# Single edits to a minibinder against a CRAL-TRIO domain-containing protein

The target was a CRAL-TRIO domain-containing protein from Etheostoma spectabile.

Target sequence: MQVIRPYLRVITHGGYYGEGLNAIIVFSACYLPDSSCPDYHYIMENLFLFVVSSLEMLVAEDYLIIYMNGATPRSKMPGISWLKKCYQMIDRRLRKNLKSLVIAHPTWFIRTVLAISRPFISVKFMSKIQYVHSLDELAEIVSMEQVHVPECVVQ

Starting binder sequence: GDDDDKERLLRALERLKESAEDSGGSDTAKQIYSIVGPILKESKNFEEFKEGLEEIAEELEEVAEDSDENREYWETLIRLIRALLDALN

The two are predicted to dock like this:
């Protein structure tokens, strides 16, 4: 776990919305390691375990995930294998309480990954995915009071 | 020039459609277009398009190596994208 210490802010709790009943989980892709990073695959394996551990706390809560894709260069985009493992874990264990997966500032890569994965994504999970193209649109969905927005996304 | 590049792209995409239909019918053709379309839309020129296709092919190869599950599906997509890349060179 110490190898991932510089990247722990990739996943944060953004408070609650909907009369305090729904947790906000923020995944900020711009905080991921660059693919040129030494030991990249080892770091990403440990980050996957960290993300899993963070999300398992949500078994008893309704929650929404914000995938913050803004300001994320392609070299920091997670590979398809990594994203597939995250999807499988969420769909298998955590889908019941997931209200929505909001992908902010989508790029061609994220849209392509979804397209490749569509035959394997359950209908229920697919119905929970939506895109927003601005922080203003995101604010129409959730309370932004406690959502950490990376400085690079704001700029 | 630019007209030649556009003509080559259109011909390559038609060959891709035919290859995909031969491999798995209209469902496979629809799937490959849903992959290629976003890359084409976001690319500013042929080189960026080819780079995006190469990147997706490499990611799919990694997925296929990591899992035996649905290997034929991954390999079909890889083959079609690699054939498109060859047609663009």

All structures and binding outcomes described here were computational predictions, and none was measured in an experiment.

(1) The first mutant carried I39T, in helix 2 of the binder, where isoleucine rested against the target's W108. Predicted affinity fell, and the starting design remained the current lead. The mutant could not be placed reliably on the target, leaving its contacts unknown. Threonine is smaller and more polar than isoleucine, and probably made a poorer partner for the tryptophan ring.

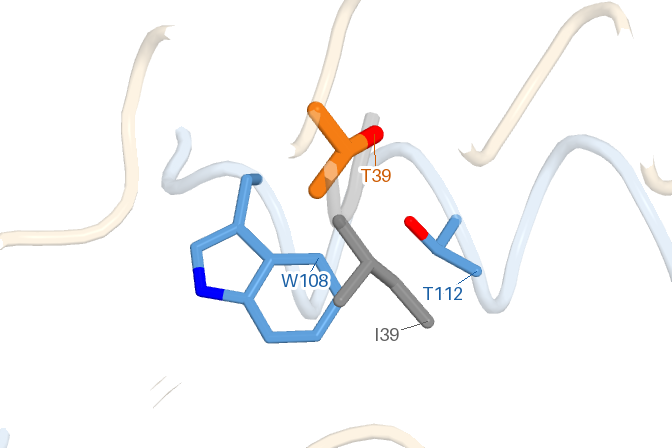
Binder edit I39T beside target W108 and T112, with the old side chain in gray, the new one in orange and target residues in blue. Only one of the repeated predictions is pictured each time, with dashes for its possible hydrogen bonds; the text follows the consensus of the predictions, so the two can differ.

(2) E55D shortened an acidic side chain in helix 3 that lay against the target's R74 and formed a salt bridge with it. Predicted affinity rose, and this mutant became the current lead. The aspartate kept the salt bridge and also touched target W108, while binder P38 gained a contact with target R111. The shorter acid may have let the two surfaces fit more closely without giving up the charge pair.

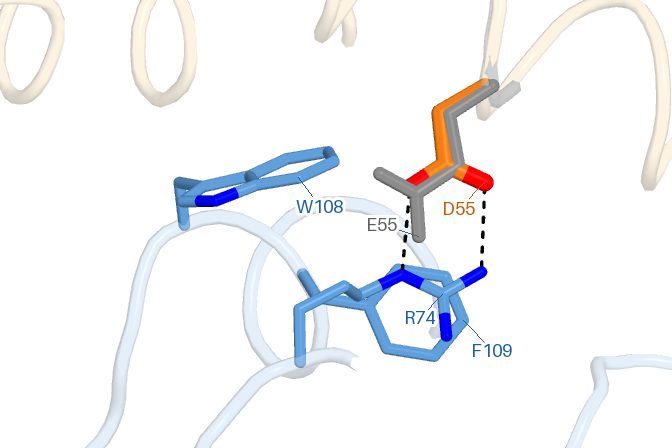
Binder edit E55D with target R74, W108 and F109.

(3) I35V removed one carbon from a helix 2 isoleucine that contacted the target's A115 and I116. Predicted affinity was lower than that of the current lead, so the edit was dropped. Valine reached only I116. Elsewhere, binder Q31 lost its hydrogen bond to the backbone of target A115, and binder P38 and I56 parted from target R111 and W108, respectively. The full shape of isoleucine seemed to help seat the surrounding interface.

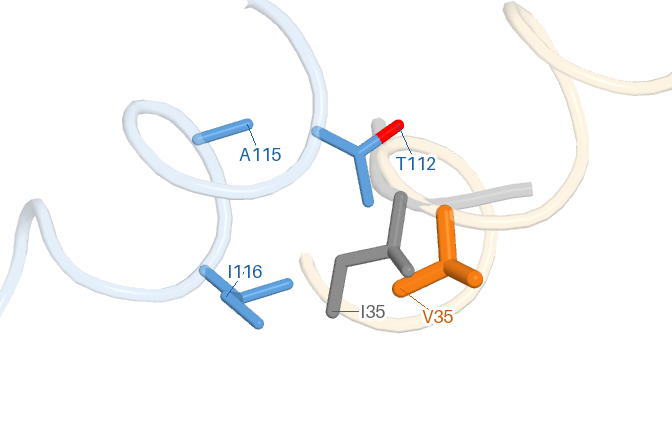
Binder edit I35V with target T112, A115 and I116.

(4) In helix 3, I56K put lysine in place of an isoleucine nestled against the target's W108, F109 and T112. Predicted affinity fell sharply, and the current lead was unchanged. No dependable model of the complex emerged. A likely cause was the cost of burying a charged amine against a largely nonpolar patch with no acid to pair with.

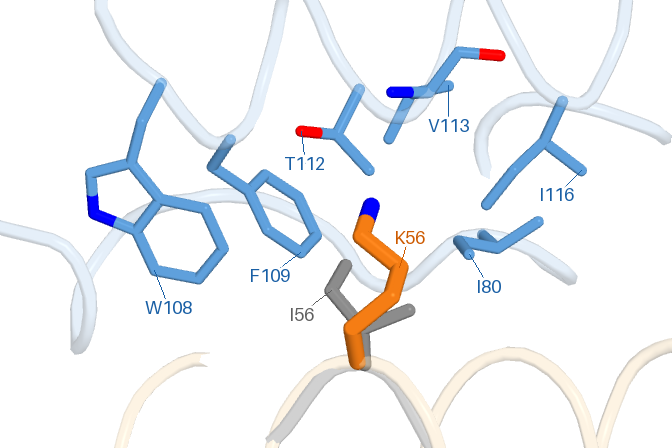
Binder edit I56K, laid onto the earlier design's pose, with target I80, W108, F109, T112, V113 and I116.

(5) D66I exchanged a helix 3 aspartate, which was hydrogen-bonded to the target's S81, for a nonpolar isoleucine. Predicted affinity was higher, and D66I joined E55D in the current lead. The isoleucine only grazed S81, and binder Q31 lost its contact with target P119, so the contacts did not explain the gain. Isoleucine may simply have suited the helix better than aspartate did.

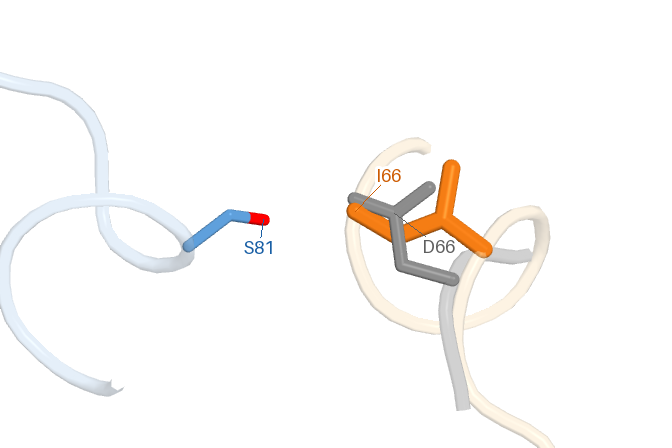
Binder edit D66I beside target S81.

(6) The next edit, W74L, replaced a helix 4 tryptophan that lay against the target's I116 and F120. This mutant had far lower predicted affinity and was set aside. Its position on the target was uncertain. Although leucine is also hydrophobic, it probably could not cover both target side chains as the broad indole ring had.

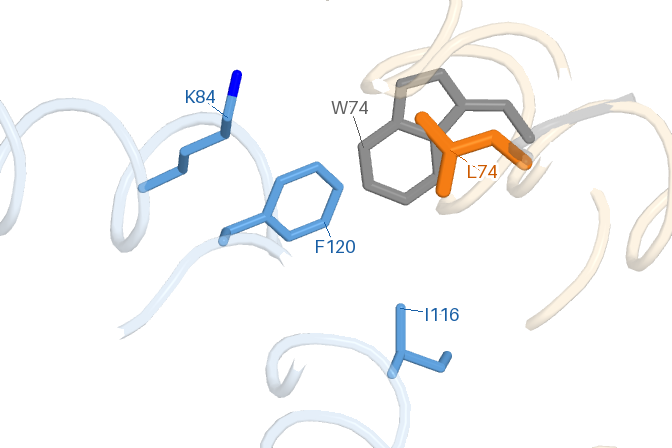
Binder edit W74L with target K84, I116 and F120.

(7) I35L swapped a helix 2 isoleucine for its isomer. In the current lead, I35 touched the target's A115 and I116, and its backbone made a hydrogen bond to target T112. Predicted affinity fell steeply, so isoleucine stayed. The prediction gave no trustworthy bound arrangement. Because the two residues match in size and differ in where they branch, the result suggested that this site was sensitive to shape.

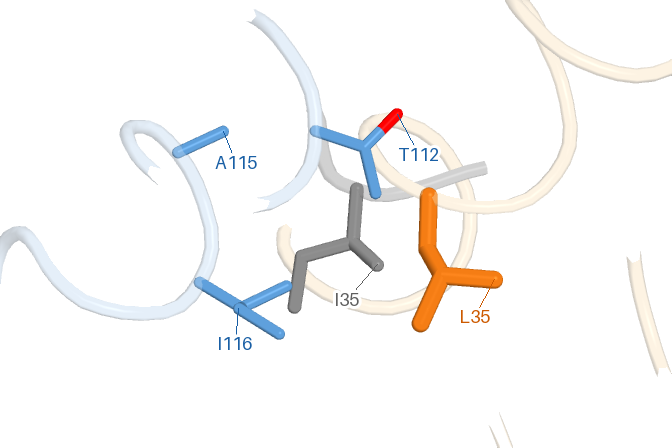
Binder edit I35L with target T112, A115 and I116.

(8) L60M introduced methionine in helix 3, where leucine met the target's I116. Predicted affinity was much lower, and the edit was not kept. Methionine still met I116, but the contacts of helix 2 changed. Binder I35 traded its backbone hydrogen bond to target T112 for simple packing and lost target A115, while binder P38 lost target R111. The longer, more flexible side chain may have altered how the whole binder sat.

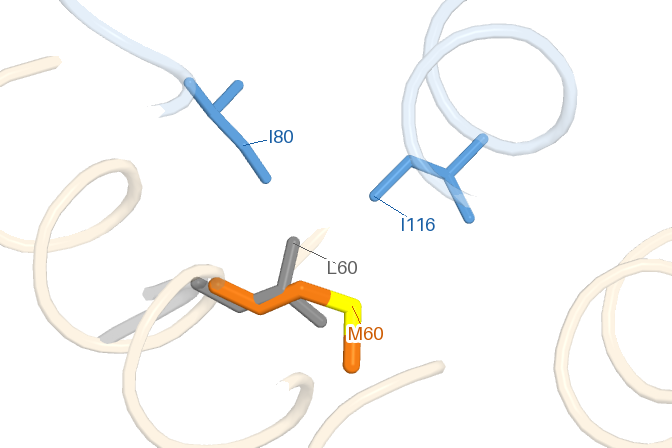
Binder edit L60M with target I80 and I116.

(9) L77V changed a helix 4 leucine that only brushed the target's I116. Predicted affinity fell a long way, leaving the current lead in place. The mutant could not be positioned with any certainty, and so faint an original contact hardly accounted for the loss. Leucine may have supported the binder's own fold, a role for which the shorter, less helix-friendly valine would be poorly suited.

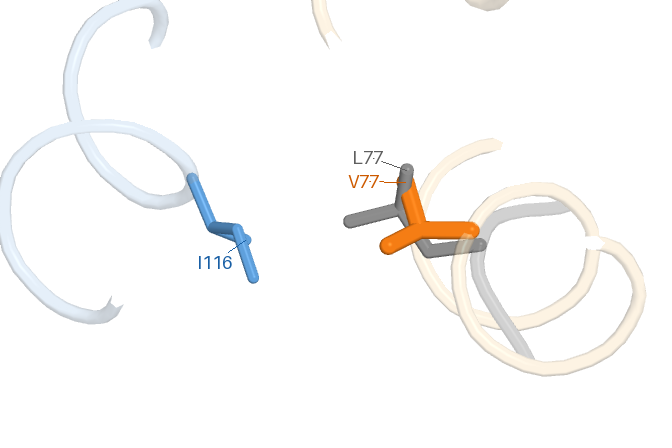
Binder edit L77V beside target I116.

(10) D55G removed the helix 3 side chain that formed a salt bridge with the target's R74 and touched its W108. Predicted affinity was far lower, and aspartate was retained. Glycine made only marginal contact with R74. Binder I35 also lost its hydrogen bond to target T112 and its contact with A115, and binder P38 separated from target R111. Both the missing side chain and glycine's tendency to loosen helices could have contributed.

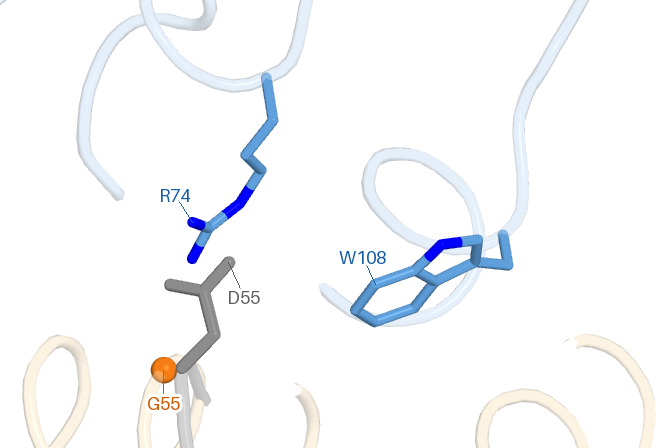
Binder edit D55G with target R74 and W108.

(11) E69P placed proline in a binder loop, replacing a glutamate that had no persistent contact with the target. Predicted affinity fell markedly, and the mutant was discarded. Proline likewise made no lasting contact. Binder D68 gained a salt bridge with target K84, and binder E59 lost its contact with target F109, changes that did not readily explain so large a fall. Proline's restricted backbone may have distorted the turn between helices 3 and 4.

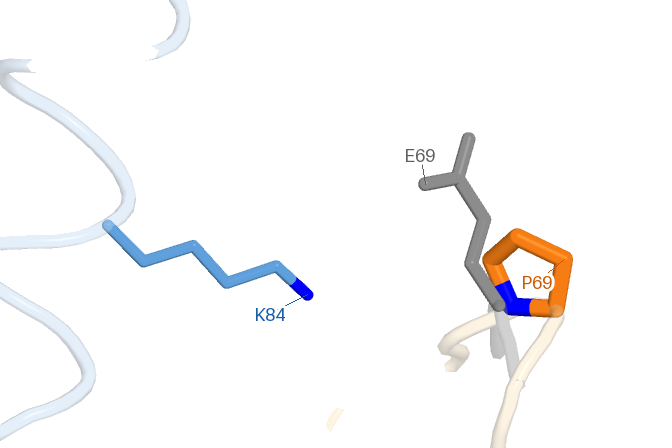
Binder edit E69P with target K84.

(12) E59D shortened a glutamate in helix 3. That residue formed a salt bridge with the target's R74, hydrogen-bonded to the backbone of its I80, and lay against I80 and F109. Predicted affinity was lower, so the current lead stood. Aspartate preserved the salt bridge and the packing with I80, but lost the hydrogen bond and the F109 contact. It apparently supplied the charge without the reach needed to engage the target's backbone.

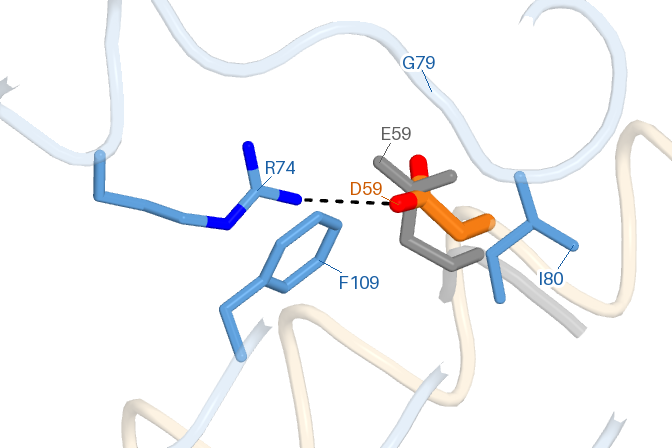
Binder edit E59D with target R74, G79, I80 and F109.

(13) E59L put a nonpolar residue at the same position, where glutamate engaged the target's R74, I80 and F109. Predicted affinity fell heavily, and glutamate was again kept. No reliable binding mode was found. Leucine's side chain can form neither the salt bridge nor the hydrogen bond, which would explain why it fared worse than aspartate, which had at least retained the charge pair.

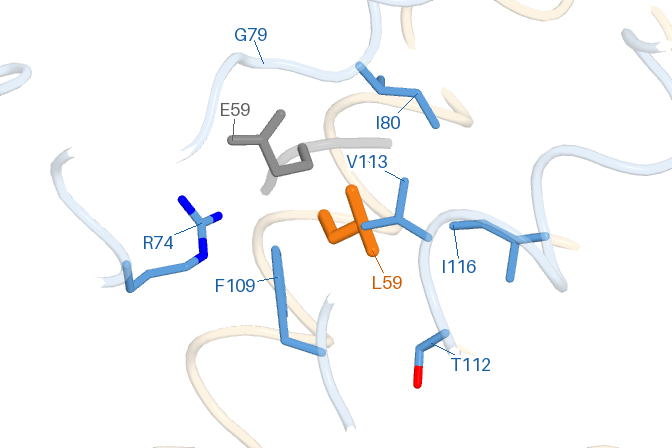
Binder edit E59L with target R74, G79, I80, F109, T112, V113 and I116.

(14) K41E reversed the charge of a helix 2 lysine that made no consistent contact with the target. Predicted affinity rose, and the edit entered the current lead alongside E55D and D66I. The new glutamate formed a salt bridge with the target's R111. The gain probably came from placing a complementary charge near an arginine that lysine would have tended to repel.

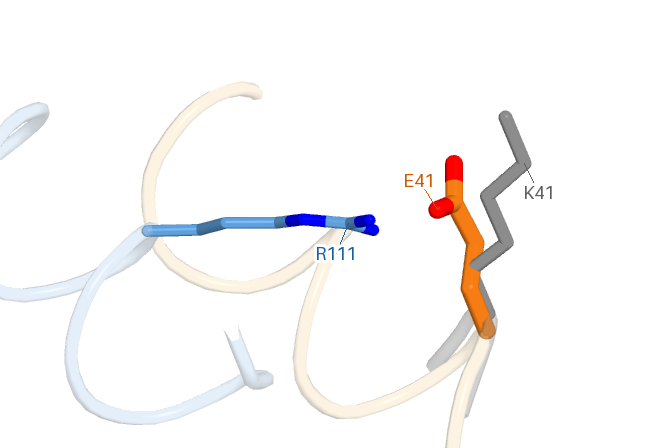
Binder edit K41E beside target R111.

(15) E42D shortened the next residue in helix 2, a glutamate that touched the target's T107 and W108, hydrogen-bonded to the W108 backbone and formed a salt bridge with target R111. Predicted affinity was essentially unchanged, and the current lead was kept. Aspartate retained only the packing against W108. Binder I35 lost its backbone hydrogen bond to target T112, and binder P38 lost contact with W108. These losses were not reflected in the outcome, perhaps because the interactions had contributed little on balance.

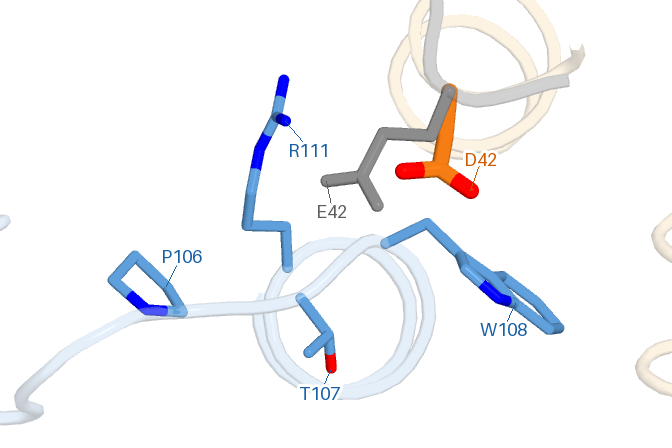
Binder edit E42D with target P106, T107, W108 and R111.

(16) Y73L replaced a helix 4 tyrosine that hydrogen-bonded to the backbone of the target's I116 and rested on its P119 and F120. Predicted affinity was much lower, and the edit was rejected. The modelled complex was too uncertain for its contacts to be read. Leucine lacks both the hydroxyl and the aromatic ring, and either loss, or both, could have been responsible.

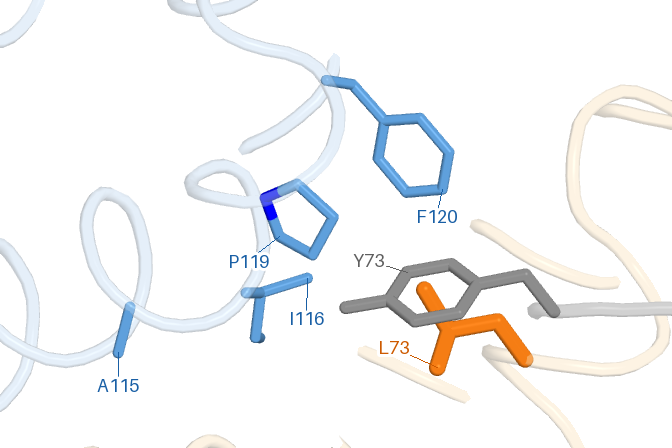
Binder edit Y73L with target A115, I116, P119 and F120.

(17) Q31T substituted threonine for a helix 2 glutamine that hydrogen-bonded to the backbone of the target's A115. Predicted affinity fell, and glutamine remained in the current lead. Threonine scarcely reached A115, and binder I35 lost its own contact with that residue. Although threonine can form hydrogen bonds, it was probably too short to make this one.

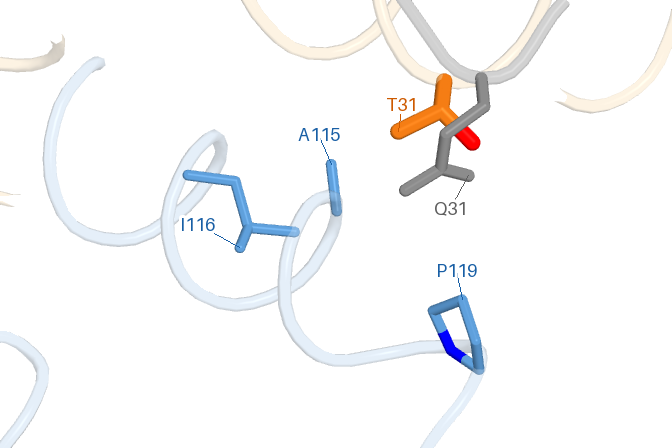
Binder edit Q31T with target A115, I116 and P119.

The best design overall was mutant 14, which carried E55D+D66I+K41E. Its predicted affinity was far higher than that of the starting design, and its interface was modelled with confidence.

Final binder sequence: GDDDDKERLLRALERLKESAEDSGGSDTAKQIYSIVGPILEESKNFEEFKEGLEDIAEELEEVAEISDENREYWETLIRLIRALLDALN

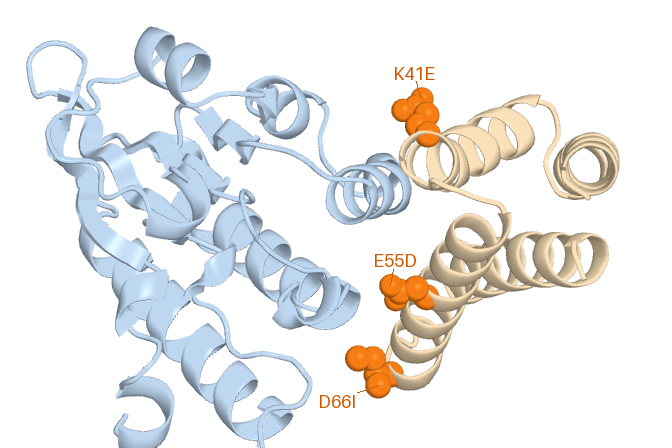
The whole final complex, with the target in pale blue, the binder in pale orange and the side chains that differ from the start as orange spheres.

The predictions favored a binder that covered the target's W108, F109, I116 and F120 with closely fitting hydrophobic side chains. Binder I39 and I56 served the W108 end of this patch, I35 and L60 met I116, and the aromatic rings of Y73 and W74 lay against F120. Polar or charged replacements at 39 and 56 lowered predicted affinity. Hydrophobicity alone was not enough, however, since valine or leucine at 35, methionine at 60 and leucine at 73 or 74 also lowered it.

Around that patch, the predictions favored acids facing the target's arginines, with length matched to position: aspartate at binder position 55 and glutamate at 59 for R74, and glutamate at 41 for R111. Long polar side chains able to reach the target's backbone were preferred at 31 and 59. Position 42 accepted either acid, and position 66 did better with isoleucine despite losing a hydrogen bond. Finally, the predictions argued against glycine at 55, proline at 69 and valine at 77, edits that may have disturbed the binder's own structure, even where the original residue had little or no contact with the target.